Designing a nanobody against a Sel1 repeat family protein

The target is a Sel1 repeat family protein from a Deltaproteobacteria bacterium: MKARKDLINCLKKRDILNNNGIEDRVLIEYGSGFFEMELYNDAIDFFEKANYEDGLKSIKDLAIDAGDLFLYKRCCKALNIKEDKNELIKLAENAKEAGKLTFASQAYTELGDKEKAQALKTALTEDSEVVGQA

The starting nanobody, numbered sequentially along its chain, is: QVQLVEYGGGSVQAGGYLRLSCVASGSNFLRYVMGWYRQAPGKERELVASIYVFGIANYADSVKGRFTISRDNAKNTVYLQMNSLKPEDTAVYYCAARRRREDEFAYWGQGTQVTVSS

The predicted pose of the binder on its target:
């Protein structure tokens, strides 16, 4: 079984995902191919249809590591689980370190940490005021 | 950058077995395709096996059916189970990694010697 390196077009992807006769193993192969191309949103579509939890959990781990709140939320929805406070804290810190300050602020807001959320909003305003210097 | 350290090399009689391991650190293991290469004296380094994040594996023809690559993503470790060893398998074995979108393996361990006696 090989990872699929060829990018399928949107129409072929749609046909595959709408075909309820396709084996979970084949869906996982397609999803794994998209995962290897770092096309994580496409990979989630296939992994969700196959109910492939290990694949979805792997993308969730990468989203936390990258501070990608959007991708994290997609994974939690696909897994049908609640967002975890400890994971959101780690994601927010990783997002801040990566310069994804909007994601970090949104994550702290969801956590109820108004002080950290406001500090990031203040930093965003100050960065906007100095952007022309760079 | 990812750091790779190999373990498990040694000497064994023909027909024997060894299990190599390679522990990765310093970067998220899920970003990498992992591989094992080997280099015998006077020969070019050759790919033995490679493995994608979710377990899809590729093998050199010379080792198919005898060697098995696997990875444990929770332990940041890749393995090479080598069965039915032959003198021709004698080489330095290297753990290697590449980013998933790159064509070339760019990160290498120091290598571990495997010696198979007749």
């Amino acid at each position: 079984m090989k990872a699929r390196k060829d990018l399928i077009n949107c129409l072929k992807k749609r046909d595959i995902l709408n075909n309820n006769g396709i084996e979970d193993r084949v869906l996982i192969e397609y999803g794994s191919g998209f995962f290897e191309m770092e096309l994580y949103n496409d990979a989630i579509d296939f992994f969700e249809k196959a109910n492939y939890e290990d694949g979805l959990k792997s993308i969730k781990d990468l989203a936390i590591d990258a501070g990608d709140l959007f991708l994290y939320k997609r994974c939690c929805k696909a897994l049908n689980i609640k967002e975890d406070k400890n994971e959101l804290i780690k994601l927010a810190e990783n997002a801040k370190e990566a310069g994804k300050l909007t994601f970090a602020s949104q994550a702290y807001t969801e956590l109820g940490d108004k002080e950290k959320a406001q500090a990031l909003k203040t930093a965003l305003t100050e960065d906007s005021e100095v952007v022309g210097q760079a | 950058q990812v750091q790779l350290v190999e373990y498990g090399g040694g000497s064994v009689q023909a027909g024997g077995y060894l299990r190599l391991s390679c522990v990765a650190s310093g970067s998220n293991f899920l970003r990498y395709v992992m591989g094992w290469y080997r280099q015998a004296p006077g020969k070019e380094r050759e790919l033995v096996a490679s493995i994608y994040v979710f377990g899809i594996a590729n093998y050199a023809d010379s080792v198919k059916g005898r060697f098995t690559i696997s990875r444990d993503n929770a332990k940041n470790t890749v393995y090479l189970q080598m069965n039915s060893l032959k003198p021709e398998d004698t080489a330095v074995y290297y753990c290697a990694a590449r980013r998933r979108r790159e064509d070339e393996f760019a990160y290498w361990g120091q290598g571990t010697q495997v010696t198979v006696s007749s």

All structures and binding effects described here are computed, and none has been measured.

Trial 1. What happens when the starting design, the first template, receives N28R in CDR1 and I56V in CDR2?

Result: The variant ranks far lower. In the template, N28 hydrogen-bonds to target D61 and rests against D65, while I56 lies along target M1, K2 and A3. The variant has no reliable binding pose, and the two mutations cannot be judged separately.

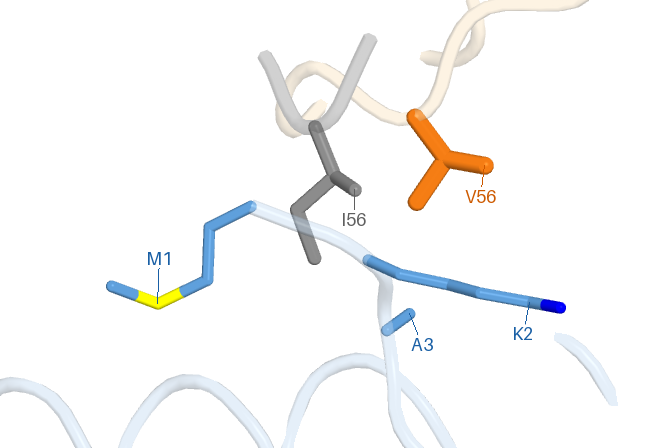
I56V beside target M1, K2 and A3, with the old side chain in gray, the new one in orange and target residues in blue. Throughout, dashed lines are the polar contacts of just the one model drawn; some don't hold up in repeat predictions, and the text doesn't count them.

Trial 2. How does the binder respond to N28K alone?

Result: The mutation is computed to be strongly unfavorable. Lysine might seem a natural partner for target D61 and D65, yet no dependable pose emerges. A long, positively charged side chain may fit poorly where the compact asparagine makes its hydrogen bond.

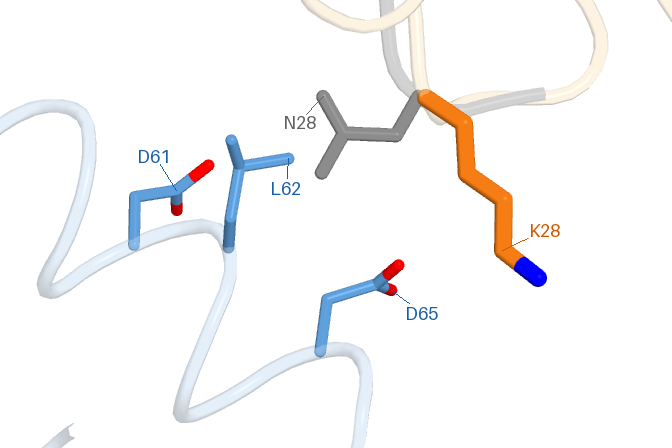
N28K laid onto the earlier pose, near target D61, L62 and D65.

Trial 3. What is the effect of L30Y in CDR1 with Y52F in CDR2?

Result: The pair is predicted to destabilize the complex greatly, leaving the pose uncertain. Binder L30 normally sits against target S58, D61 and L62, and binder Y52 touches target A3 and E36 and hydrogen-bonds to K5. Either the added bulk at 30 or the missing hydroxyl at 52 could be responsible.

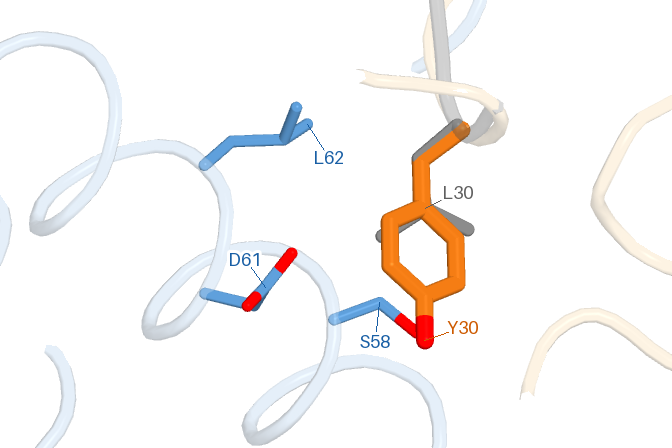
L30Y laid onto the earlier pose, near target S58, D61 and L62.

Trial 4. How do V33T in CDR1 and I56R in CDR2 fare together?

Result: The variant ranks higher and becomes the template. T33 only grazes target E36, as valine did. R56 gives up isoleucine's contacts with target M1, K2 and A3 and finds no lasting partner, while binder R100 loses its packing and salt bridge with target E38. These contacts do not explain the gain, but they suggest that the target's N-terminus is dispensable for binding.

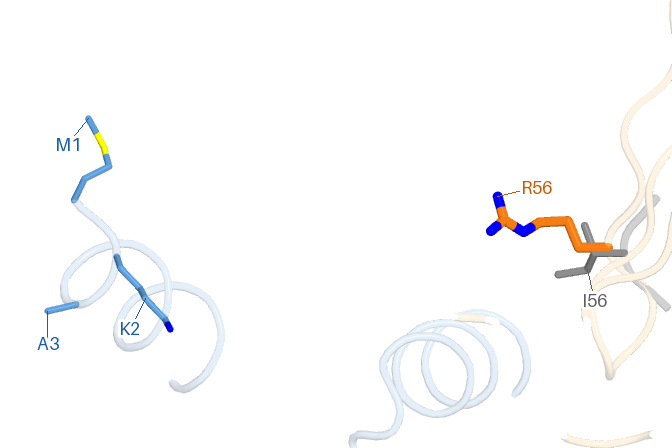
I56R with target M1, K2 and A3.

Trial 5. What does R31Y do in CDR1?

Result: The modelled interface improves, and Y31 joins the template. Arginine lay against target L62 and formed a salt bridge with D65. Tyrosine packs against both and hydrogen-bonds to D65. Its ring probably covers this partly nonpolar patch better, while its hydroxyl still gives the acid a partner.

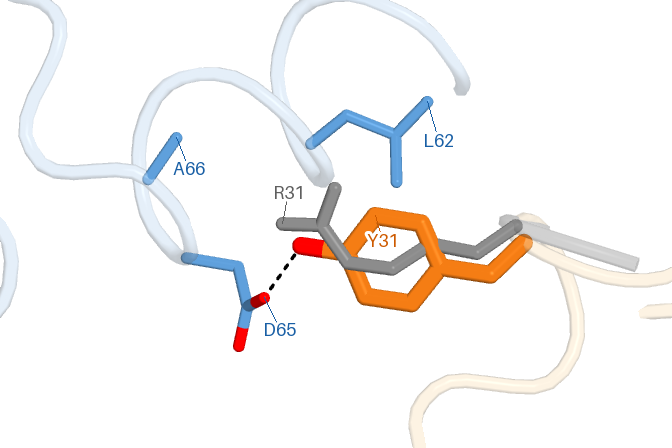
R31Y with target L62, D65 and A66.

Trial 6. What follows from Y52K in CDR2 combined with R101L in CDR3?

Result: The combination is computed to be favorable, and both mutations enter the template. K52 rests against target E36, as tyrosine did. R101 touched only target E38 in the preceding template, whereas L101 also reaches M37. Leucine suits methionine's nonpolar side chain, and lysine may suit the acidic surroundings, but neither mutation can be credited alone.

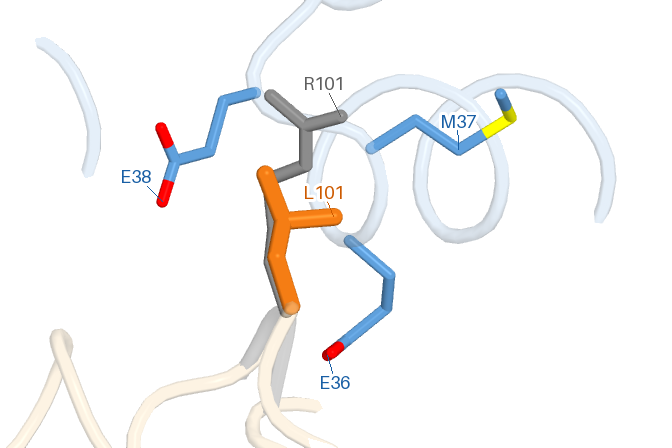
R101L with target E36, M37 and E38.

Trial 7. What comes of L30I together with F54Y in CDR2?

Result: The design ranks far lower, with no trustworthy pose. Binder F54 nestles among target S32, F35, F47, Y52, G55 and S58, a pocket rich in aromatic rings. An extra hydroxyl may be hard to accommodate there, or isoleucine's branching may disturb the fit at 30. The template stays unchanged.

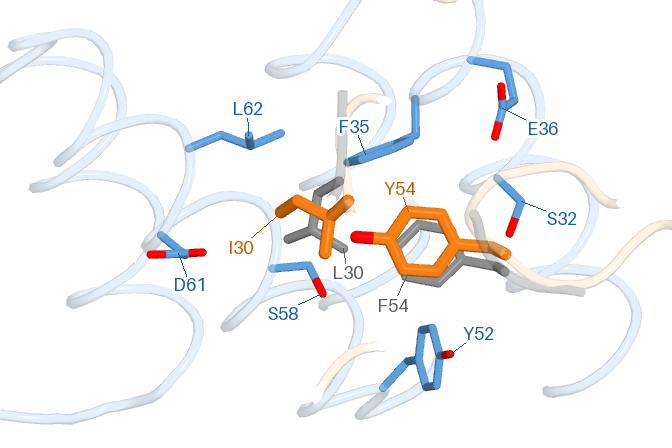
F54Y and L30I laid onto the earlier pose, with target S32, F35, E36, Y52, S58, D61 and L62.

Trial 8. How does L30D affect the complex?

Result: It is predicted to destabilize the complex severely, and no clear pose is found. Aspartate removes the nonpolar surface that leucine offers to target S58, D61 and L62. It would also place a negative charge near D61, which probably adds repulsion.

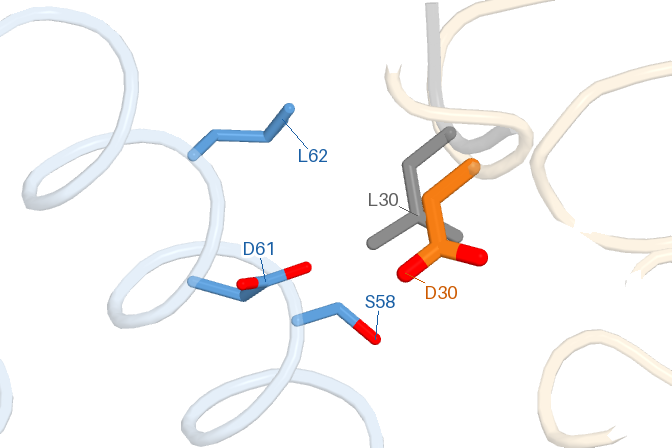
L30D laid onto the earlier pose, near target S58, D61 and L62.

Trial 9. What about L30W?

Result: The modelled interface deteriorates sharply, again without a reliable pose. Tryptophan is hydrophobic, so that property alone is apparently not enough. Its double ring is probably too large for the space leucine fills beside target S58, D61 and L62.

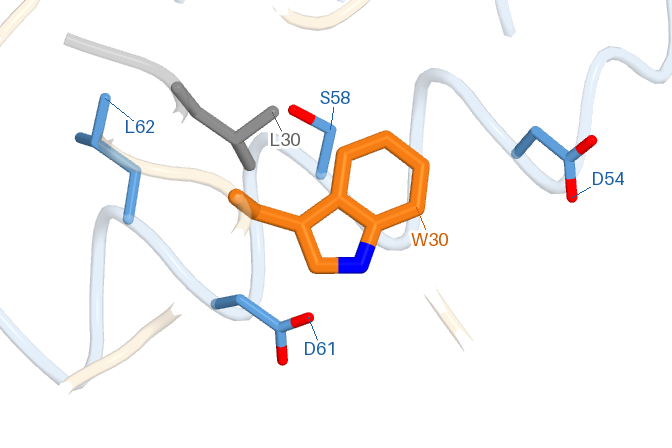
L30W with target D54, S58, D61 and L62.

Trial 10. What happens when L30K is paired with F54S?

Result: The pair is computed to be highly unfavorable, and the binder's placement becomes uncertain. Lysine brings a charge to leucine's site by target L62, and serine is too small to fill the pocket lined by target F35, F47 and Y52. Either change could account for the loss.

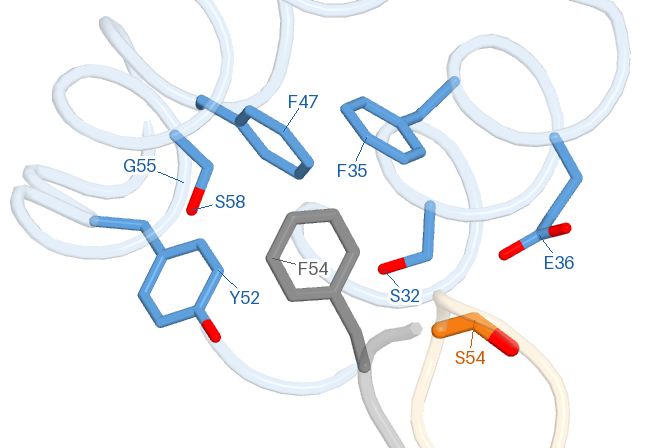
F54S laid onto the earlier pose, among target S32, F35, E36, F47, Y52, G55 and S58.

Trial 11. How does L30F compare with the template?

Result: It ranks lower, though by less than L30D or L30W. F30 keeps leucine's contacts with target S58, D61 and L62, and binder R100 gains packing against target Y40. The contacts alone do not explain the decline, but a flat, rigid ring may fit less comfortably than leucine. L30 is retained.

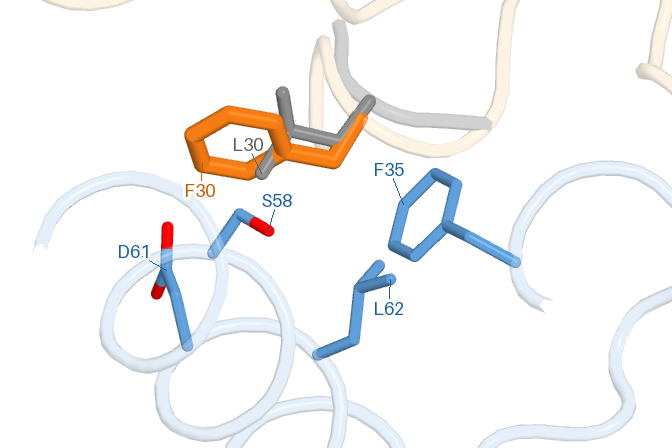
L30F with target F35, S58, D61 and L62.

Trial 12. What is the effect of N28I with the reversion Y31R?

Result: The ranking is essentially unchanged, and the template is kept. I28 trades the hydrogen bond to target D61 for packing against D61, L62 and D65. R31 keeps contact with L62 and restores the salt bridge to D65, replacing tyrosine's packing and hydrogen bond there. Since tyrosine ranked above arginine earlier, I28 may be offsetting a loss, although it is not tested alone.

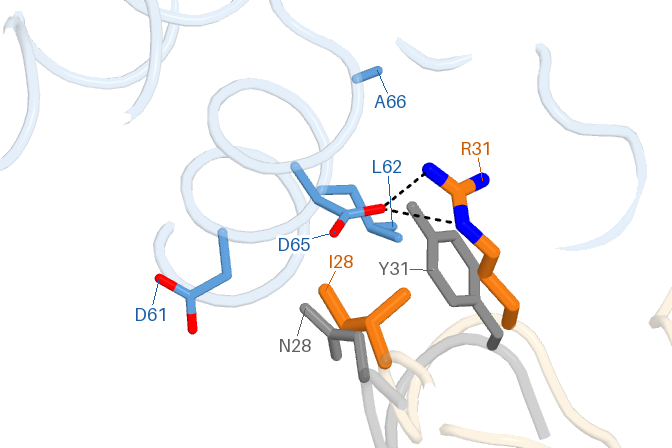
Y31R and N28I with target D61, L62, D65 and A66.

Trial 13. How does the binder fare with T33Y and F54W?

Result: The modelled interface deteriorates greatly. Y33 now packs against target E36, but W54 keeps only target F35 and G55, losing S32, F47, Y52 and S58. Binder V53 also loses its backbone hydrogen bond to E36. New contacts from binder N28 to target L62 and from binder R100 to the E36 backbone do not compensate. Tryptophan seems too large for the pocket, though Y33 may contribute to the disruption.

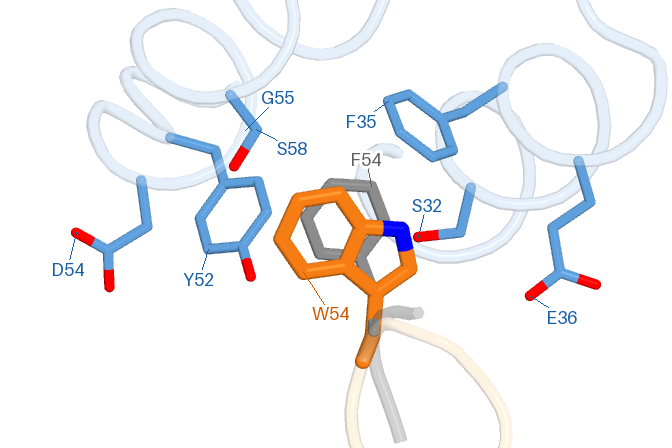
F54W with target S32, F35, E36, Y52, D54, G55 and S58.

Trial 14. What do T33L and K52G do together?

Result: They are predicted to destabilize the complex substantially. L33 makes only glancing contact with target E36, as threonine did, while G52 loses most of lysine's contact with it. Glycine may also loosen the loop carrying binder V53 and F54, but its effect cannot be separated from that of L33.

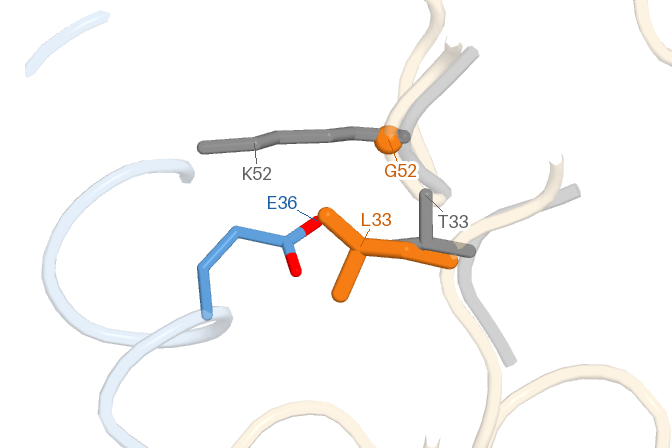
K52G and T33L beside target E36.

Trial 15. What does N28V do on its own?

Result: It is computed to be about neutral, so N28 stays. Valine gives up the hydrogen bond to target D61 and leans against D65 instead. Modest nonpolar packing can apparently stand in for that bond.

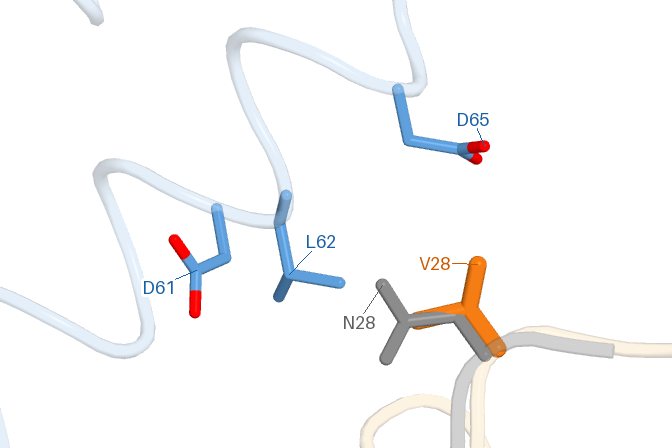
N28V with target D61, L62 and D65.

The best design overall is the template from trial 6, carrying R31Y, V33T, Y52K, I56R and R101L. It ranks far above the starting design, and its interface is predicted with confidence.

Its sequence is: QVQLVEYGGGSVQAGGYLRLSCVASGSNFLYYTMGWYRQAPGKERELVASIKVFGRANYADSVKGRFTISRDNAKNTVYLQMNSLKPEDTAVYYCAARRRLEDEFAYWGQGTQVTVSS

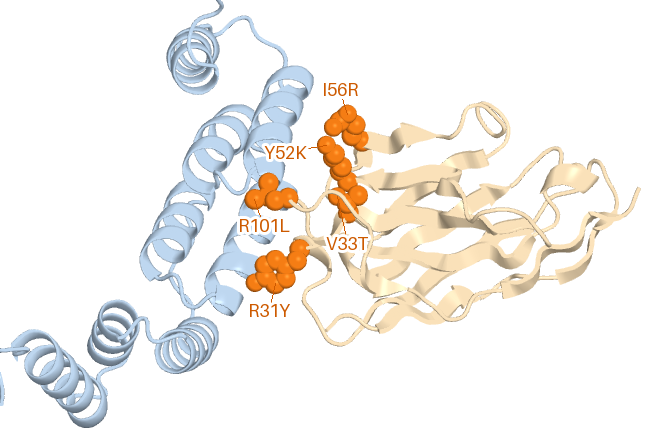
The final complex, with the target in pale blue, the binder in pale orange and side chains that differ from the start as orange spheres.

For this target, the predictions favor leucine at binder position 30, against target S58, D61 and L62, and phenylalanine at 54, in the pocket around target F35, F47 and Y52. Every variant altering either ranks lower, although position 54 is only ever changed alongside another. At 31 they favor tyrosine, which covers target L62 and hydrogen-bonds to D65. Position 28 accepts a compact, uncharged side chain such as asparagine or valine.

Across the rest of the site, binder V53 packs against target F35 and makes a backbone hydrogen bond to E36. Binder R100 lies against both and hydrogen-bonds to the F35 backbone and to Y40. Neither position is varied. The favored design also has K52 against target E36 and L101 against M37 and E38, a pairing supported only jointly, as is T33 with R56.

The predictions argue against aromatic or charged residues at 30 and long basic ones at 28. With less certainty, they also discourage resizing F54, enlarging T33 or putting glycine at 52. Although the site is rich in acidic residues, the models appear to reward a close fit more than added salt bridges.